# Mutating a minibinder against a Photorhabdus DUF551 protein

The target was a DUF551 domain-containing protein from Photorhabdus.

Target sequence: MGKMTFVVEYEDGKEPAASFNTDILGGRLVIISLGDRVTPEWISIEDELPSERIGSNILLVTDAQGFVTCDWFNHCIGDFEENSSNVTHWMELPEPPEEVKLNNELEGVE

Starting binder sequence: SPSLSPAERARVREFRRDLYQEAAREIQEAAQRGASREALEAIAEEYYQEFRREYPNYDPDYTEQFLELLLAYIRVLLLLRQ

Predicted structure:
């Protein structure tokens, strides 16, 4: 069975109620996500800041000069912890491989 | 804790920020030269020890956050090298 991914844009408030097994162009809808999950890209701080949960994780950040490094977002000050006032874009780090997750569990690290 | 003033805490925050930026640049430069993971981690450890020497009585969780961030950065740099 082959799979295809579509990203569809709707006007705010006109999003349809979609559920698993909905017919889409003769196929069955098997995965539903809010937003565009196909294009992994930098998120501008002008568009969105990390949520409290996401910001407590280590993130990738970049500045106007293109220097990429890691940081946290500190909601108490409303800015990134180590790169305050310099960050222009951020993104989440991918989850580590399953092999690494198992080792961390055995060592008592999340 | 009543042991540290707001001004002292602010100074430590500024020190950590400056030291992180310095360490991250040195680690990036070494990674560009092909340094091994062990060599990159040694750089991070040197900066961590500098932080510990400057503020030996400061909250160890706070100073360990510094090292954690540098180690995460090293992992990212090594991933990008592939």
């Amino acid at each position: 069975m082959g799979k295809m991914t579509f990203v569809v844009e709707y006007e705010d408030g006109k999003e349809p109620a979609a559920s698993f097994n909905t017919d889409i162009l003769g196929g069955r809808l098997v995965i539903i996500s809010l937003g565009d999950r196909v294009t992994p890209e930098w998120i501008s701080i002008e568009d969105e800041l990390p949520s409290e949960r996401i910001g407590s994780n280590i993130l990738l950040v970049t500045d106007a000069q293109g220097f990429v490094t890691c940081d946290w977002f500190n909601h108490c000050i409303g800015d990134f912890e180590e790169n305050s006032s310099n960050v222009t874009h951020w993104m989440e780090l991918p989850e580590p491989p399953e092999e690494v997750k198992l080792n961390n569990e055995l060592e008592g690290v999340e | 804790s009543p042991s540290l003033s707001p001004a002292e805490r602010a100074r430590v925050r500024e020190f950590r920020r400056d030291l992180y930026q310095e360490a991250a640049r040195e680690i990036q430069e070494a990674a560009q030269r092909g340094a091994s993971r062990e060599a990159l981690e040694a750089i991070a450890e040197e900066y961590y020890q500098e932080f510990r020497r400057e503020y030996p009585n400061y909250d160890p969780d706070y100073t360990e956050q510094f090292l954690e961030l540098l180690l995460a950065y090293i992992r990212v740099l090594l991933l990008l090298r592939q």

Every binding outcome here was computed from predicted structures, and nothing was measured.

## Design 1: Y20P+Q65F

Y20P+Q65F was predicted to destabilize the complex severely relative to the starting binder, the first incumbent. Binder Y20, on helix 1, had hydrogen-bonded to target T69 and the C70 backbone while resting against E82. Binder Q65, on helix 3, had lain against target W72. The mutant could not be placed reliably. Proline cannot make tyrosine's hydrogen bonds and may also have distorted the helix.

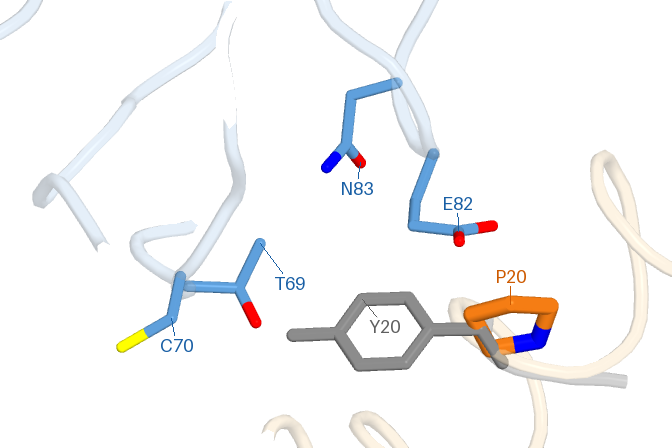
Y20P is laid onto the incumbent's pose, with the old side chain gray, the new one orange, and target T69, C70, E82 and N83 blue. The close-ups each come from a single predicted structure, whose polar contacts are dashed; only those that persist from model to model count as bonds in the text.

## Design 2: R17Y+Y20F+A24P

By the model, R17Y+Y20F+A24P was far less likely to bind. In the incumbent, binder R17 had leaned on target E82, and binder A24 had grazed target F67 and T69. No dependable binding mode emerged. Phenylalanine kept the ring at position 20 but dropped its hydrogen-bonding hydroxyl, a plausible cost, though the proline in helix 1 or the lost arginine could also have been responsible.

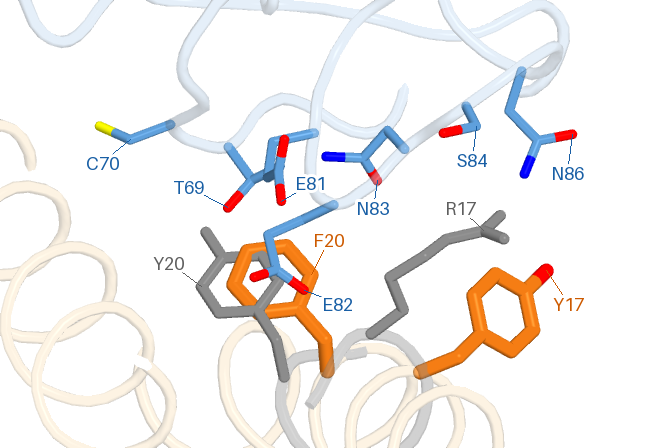
Y20F and R17Y are shown with target T69, C70, E82, N83 and nearby residues.

## Design 3: Q28V+L69E

Q28V+L69E strongly destabilized the predicted complex. Binder Q28 had touched target F67, while binder L69 had nestled among target I58, C70, D71, W72 and E82. The new contacts were uncertain, but glutamate at 69 would have put a negative charge beside two target acids, probably causing repulsion.

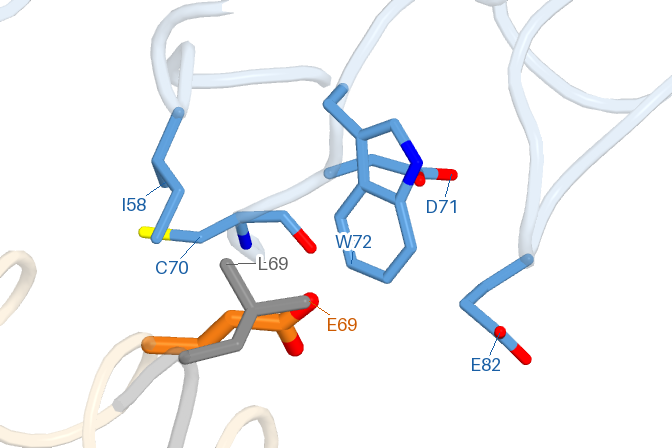
L69E is shown among target I58, C70, D71, W72 and E82.

## Design 4: Y20W+E68L

With Y20W+E68L, the model made binding much less likely. Binder E68 had rested on target I58, and whether leucine could do the same was unclear because the docking was unreliable. Tryptophan at binder position 20 could still donate a hydrogen bond, but its larger ring may not have fitted where tyrosine had met target T69 and C70.

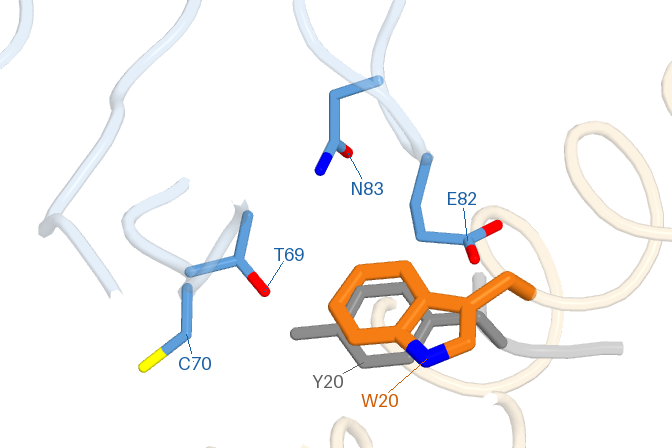
Y20W appears beside target T69, C70, E82 and N83.

## Design 5: L69M+A72L

L69M+A72L was predicted to destabilize the complex greatly. Binder L69 and A72 had both contacted target I58, and their replacements yielded no trustworthy arrangement. Both positions stayed hydrophobic, which pointed to shape as the problem: a longer side chain and a bulkier one, a helical turn apart, may have held helix 3 off the target.

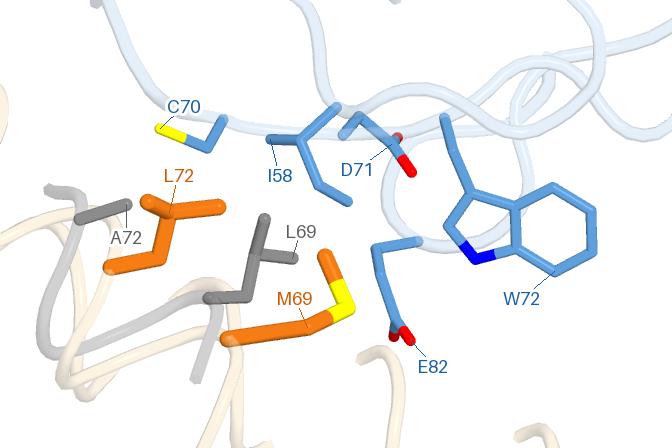
L69M and A72L are drawn with target I58, C70, D71, W72 and E82.

## Design 6: R25A+Q65I+Y73L

The model rated R25A+Q65I+Y73L less likely to bind. Binder Y73 had lain along the target strand from V68 to C70 and hydrogen-bonded to the V68 backbone. Binder R25 had brushed target F67, and binder Q65 had met target W72. The mutant's placement was doubtful. Leucine could not retain the hydrogen bond, but that loss could not be separated from the other two mutations.

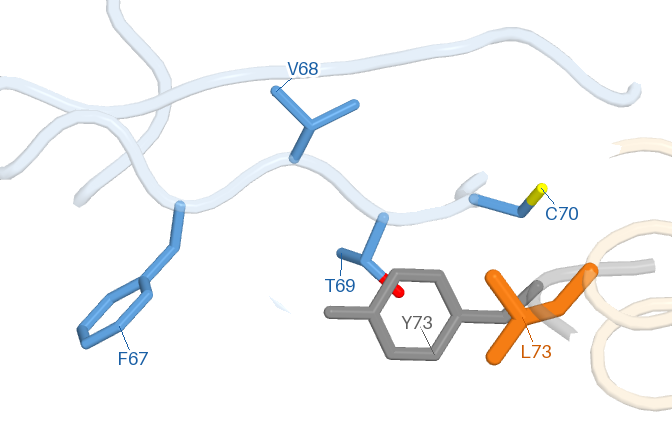
Y73L is shown alongside target F67, V68, T69 and C70.

## Design 7: E68R+Y73H

E68R+Y73H left the predicted stability of the complex about unchanged. Binder R68 only skimmed target I58 and W72, where E68 had sat against I58. Binder H73 traded tyrosine's bond to the target V68 backbone for one to target T69, and binder A72 gained contact with target C70. These gains and losses may have cancelled. The starting binder remained the incumbent.

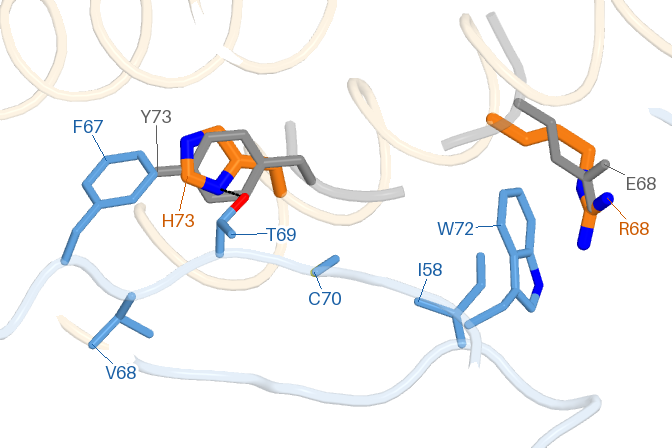
Y73H and E68R appear with target I58, F67, V68, T69, C70 and W72.

## Design 8: L69T+R75E

L69T+R75E was predicted to stabilize the complex. Binder T69 kept leucine's contacts with target C70 and E82, but in this structure not those with I58, D71 and W72. Binder position 75 made no consistent contact before or after. Elsewhere, binder R16 settled against target E81, binder R17 shifted from target E82 to N83, and binder Y20 added packing against target T69, while binder Y73 lost its packing against target V68.

A small polar residue at 69 may have suited the acidic surroundings and let helix 1 seat better, although L69T was never tested alone. Both mutations were carried forward in the new incumbent.

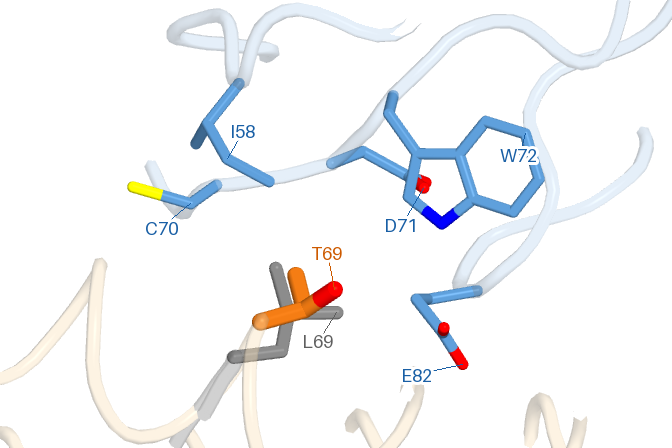
Binder L69T is shown among target I58, C70, D71, W72 and E82.

## Design 9: Y62I+Q65R+Y73L

Adding Y62I+Q65R+Y73L made binding more likely, by the model. Binder I62 retained tyrosine's contact with target E81 and also reached W72. Binder R65 stayed against target W72 and added a hydrogen bond to the S56 backbone. Binder L73 kept only the contact with target C70, but the target V68 backbone found a new hydrogen-bond partner in binder Q28. A salt bridge between binder R13 and target E81 was lost.

Y73L had also been part of the less favorable design 6, so the accompanying residues seemed to matter. Here, better coverage of target W72 may have helped. This design became the incumbent.

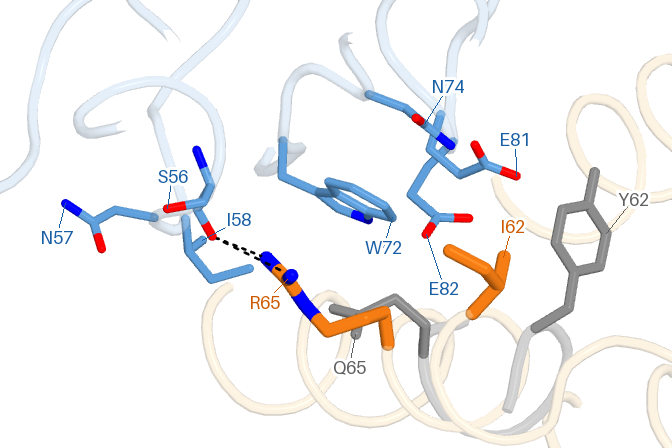
Q65R and Y62I are drawn with target S56, I58, W72, E81 and their neighbors.

## Design 10: Q21E+R65D

A large predicted destabilization followed Q21E+R65D. Binder Q21 had been only in glancing contact with target N83 and N86, whereas binder R65 had engaged target S56 and W72. No convincing complex formed in the model. Aspartate could not donate arginine's hydrogen bond, and both mutations made the binder more negative opposite an acidic surface, a likely penalty.

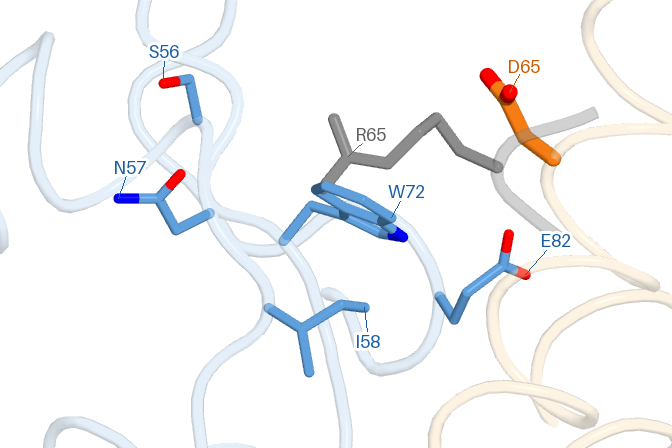
R65D appears near target S56, N57, I58, W72 and E82.

## Design 11: R17T+T69H

R17T+T69H was far less likely to bind, according to the model. In the incumbent, binder R17 had lain against target N83 and hydrogen-bonded to the S84 backbone, while binder T69 had fitted among target I58, C70, D71 and E82. The new interface was unresolved. Threonine was probably too short to replace the arginine, and histidine may have crowded the site at 69.

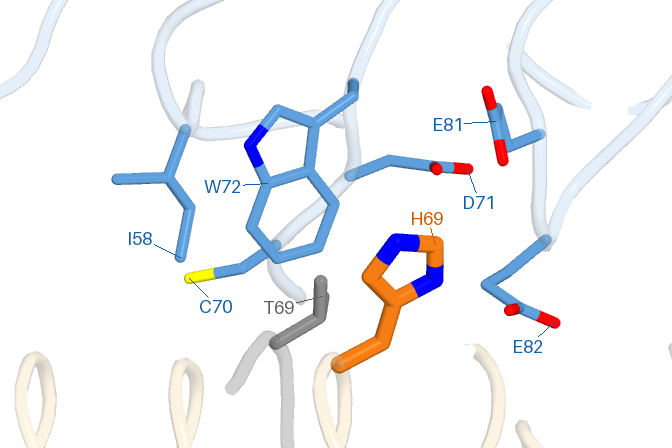
Binder T69H is shown with target I58, C70, D71, W72, E81 and E82.

## Design 12: Q21N+R65E

Q21N+R65E sharply destabilized the modelled complex. The binder had no well-defined placement, and glutamate could not reproduce the bond from binder R65 to the target S56 backbone. Since Q21N was a conservative mutation at a marginal contact, the result strengthened the suspicion from design 10 that an acid was unsuitable at 65.

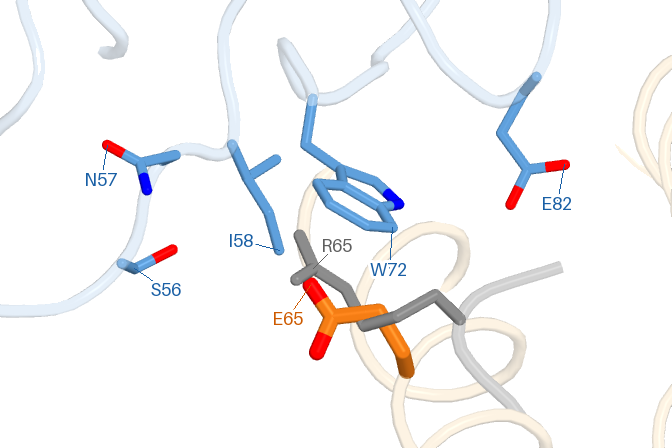
R65E is drawn beside target S56, N57, I58, W72 and E82.

## Design 13: R16Y+Y20M

For R16Y+Y20M, the predicted likelihood of binding fell steeply. Binder R16 had formed salt bridges with target E81 and E82, and binder Y20 had held its hydrogen bonds to target T69 and C70. Tyrosine lacks the positive charge and methionine lacks a side-chain donor, so either loss could explain why no reliable pose was found.

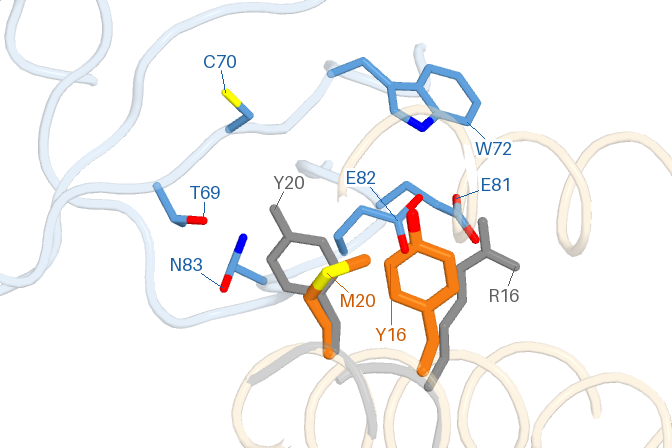
Y20M and R16Y are overlaid on the incumbent's pose near target T69, C70, E81 and E82.

## Design 14: R17N+A24W

R17N+A24W was expected to destabilize the complex heavily. Binder R17 had reached the target loop at N83 and S84, and binder A24 had sat against target F67. The mutant's geometry remained uncertain. Asparagine may have fallen short of the loop, while tryptophan may have overfilled a space that suited a methyl group.

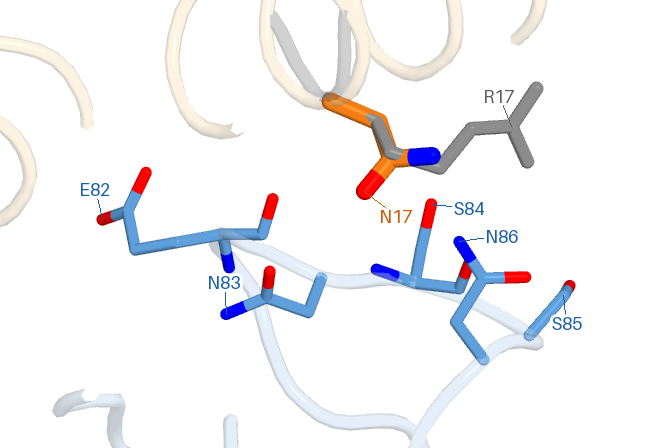
R17N is superimposed on the incumbent's pose beside target E82 through N86.

## Design 15: F66R+L73E

F66R+L73E made binding much less likely in the model. Binder F66 had scarcely reached target E82, and binder L73 had rested on target C70. Although arginine might have paired with target E82, no credible interface appeared. Charging two hydrophobic positions may have spoiled the C70 contact or disturbed the packing of the binder's own helices.

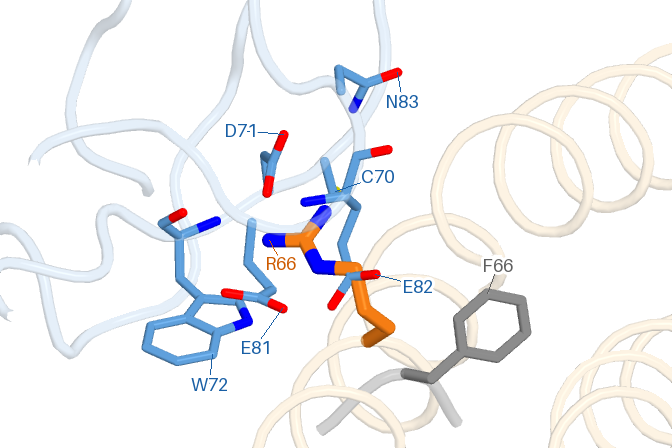
F66R is placed on the incumbent's pose with target C70, D71, W72, E81, E82 and N83.

## Design 16: Y20H+R65M

The model predicted that Y20H+R65M would stabilize the complex. Binder H20 preserved the hydrogen bonds to target T69 and the C70 backbone and still lay against E82, though it no longer packed against target T69 or N83. Binder M65 gave up the bond to target S56, kept W72 and gained I58.

Histidine apparently supplied the needed polar contacts from a compact ring, while flexible methionine could span two hydrophobic target side chains. Their separate contributions were unknown, and both passed into the new incumbent.

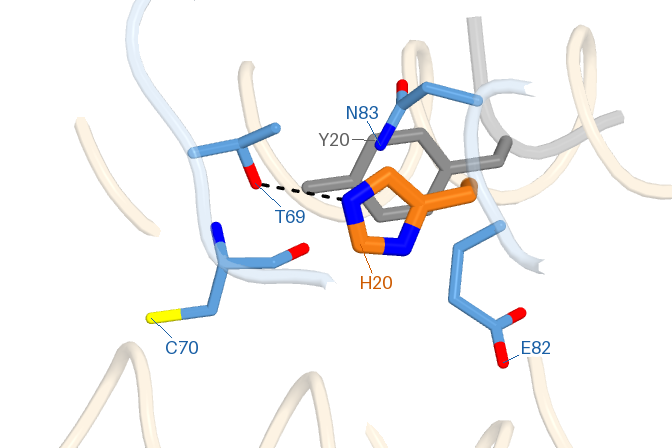
Y20H is shown with target T69, C70, E82 and N83.

## Design 17: T69L+L73Y

T69L+L73Y, which restored two starting residues, was predicted to destabilize the complex severely. Binder T69 had contacted target C70, D71 and E82, and binder L73 had also touched target C70. The reverted binder could not be docked with confidence. The larger pair had been tolerated at the start, so the intervening mutations may have favored a fit that left less room for it.

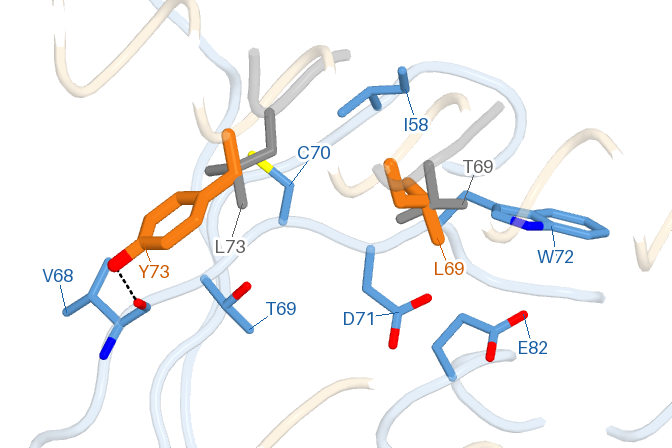
Binder T69L and L73Y appear with target I58, V68 through W72, and E82.

## What the target favored in a binder

The best design overall was design 16, carrying Y20H+Y62I+Q65M+L69T+Y73L+R75E. By the model it was far more likely to bind than the starting binder, and its interface was predicted with confidence.

Final binder sequence: SPSLSPAERARVREFRRDLHQEAAREIQEAAQRGASREALEAIAEEYYQEFRREYPNYDPDITEMFLETLLALIEVLLLLRQ

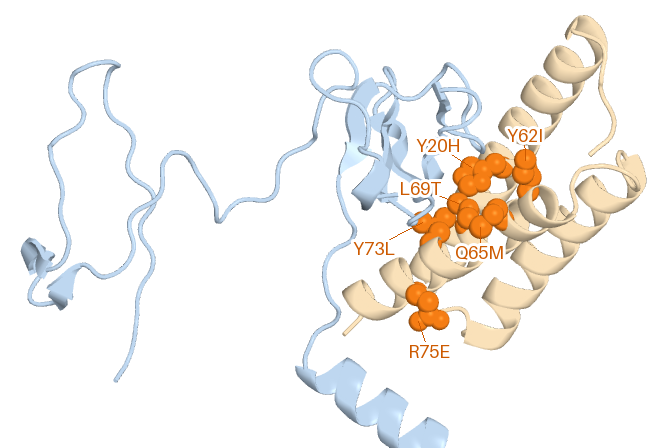
The final complex is shown with the target pale blue, the binder pale orange, and side chains that differ from the start as orange spheres.

Because mutations always came in groups, the preferences at single positions were inferences. On binder helix 1, the predictions favored arginines facing the target's acids and adjoining loop: R13 paired with target D79, R16 with target E81 and E82, and R17 reached target N83, S84 and N86. Binder position 20 favored histidine or tyrosine, rings that hydrogen-bonded to both target T69 and the C70 backbone. Further along, the binder's small A24 and long R25 met target F67, and its polar Q28 bonded to the target V68 backbone.

On helix 3, the predictions favored hydrophobic binder I62 and M65 around target W72, with M65 and the small binder A72 covering target I58. Compact, polar threonine at binder 69 suited the site beside target C70, D71 and E82, accompanied by leucine at binder 73 against target C70.

The predictions disfavored designs with prolines in helix 1, acids at binder 65, 69 or 73, added bulk at 24, 69 or 72, replacement of the arginines at 16 or 17, or loss of the hydrogen bonds at 20.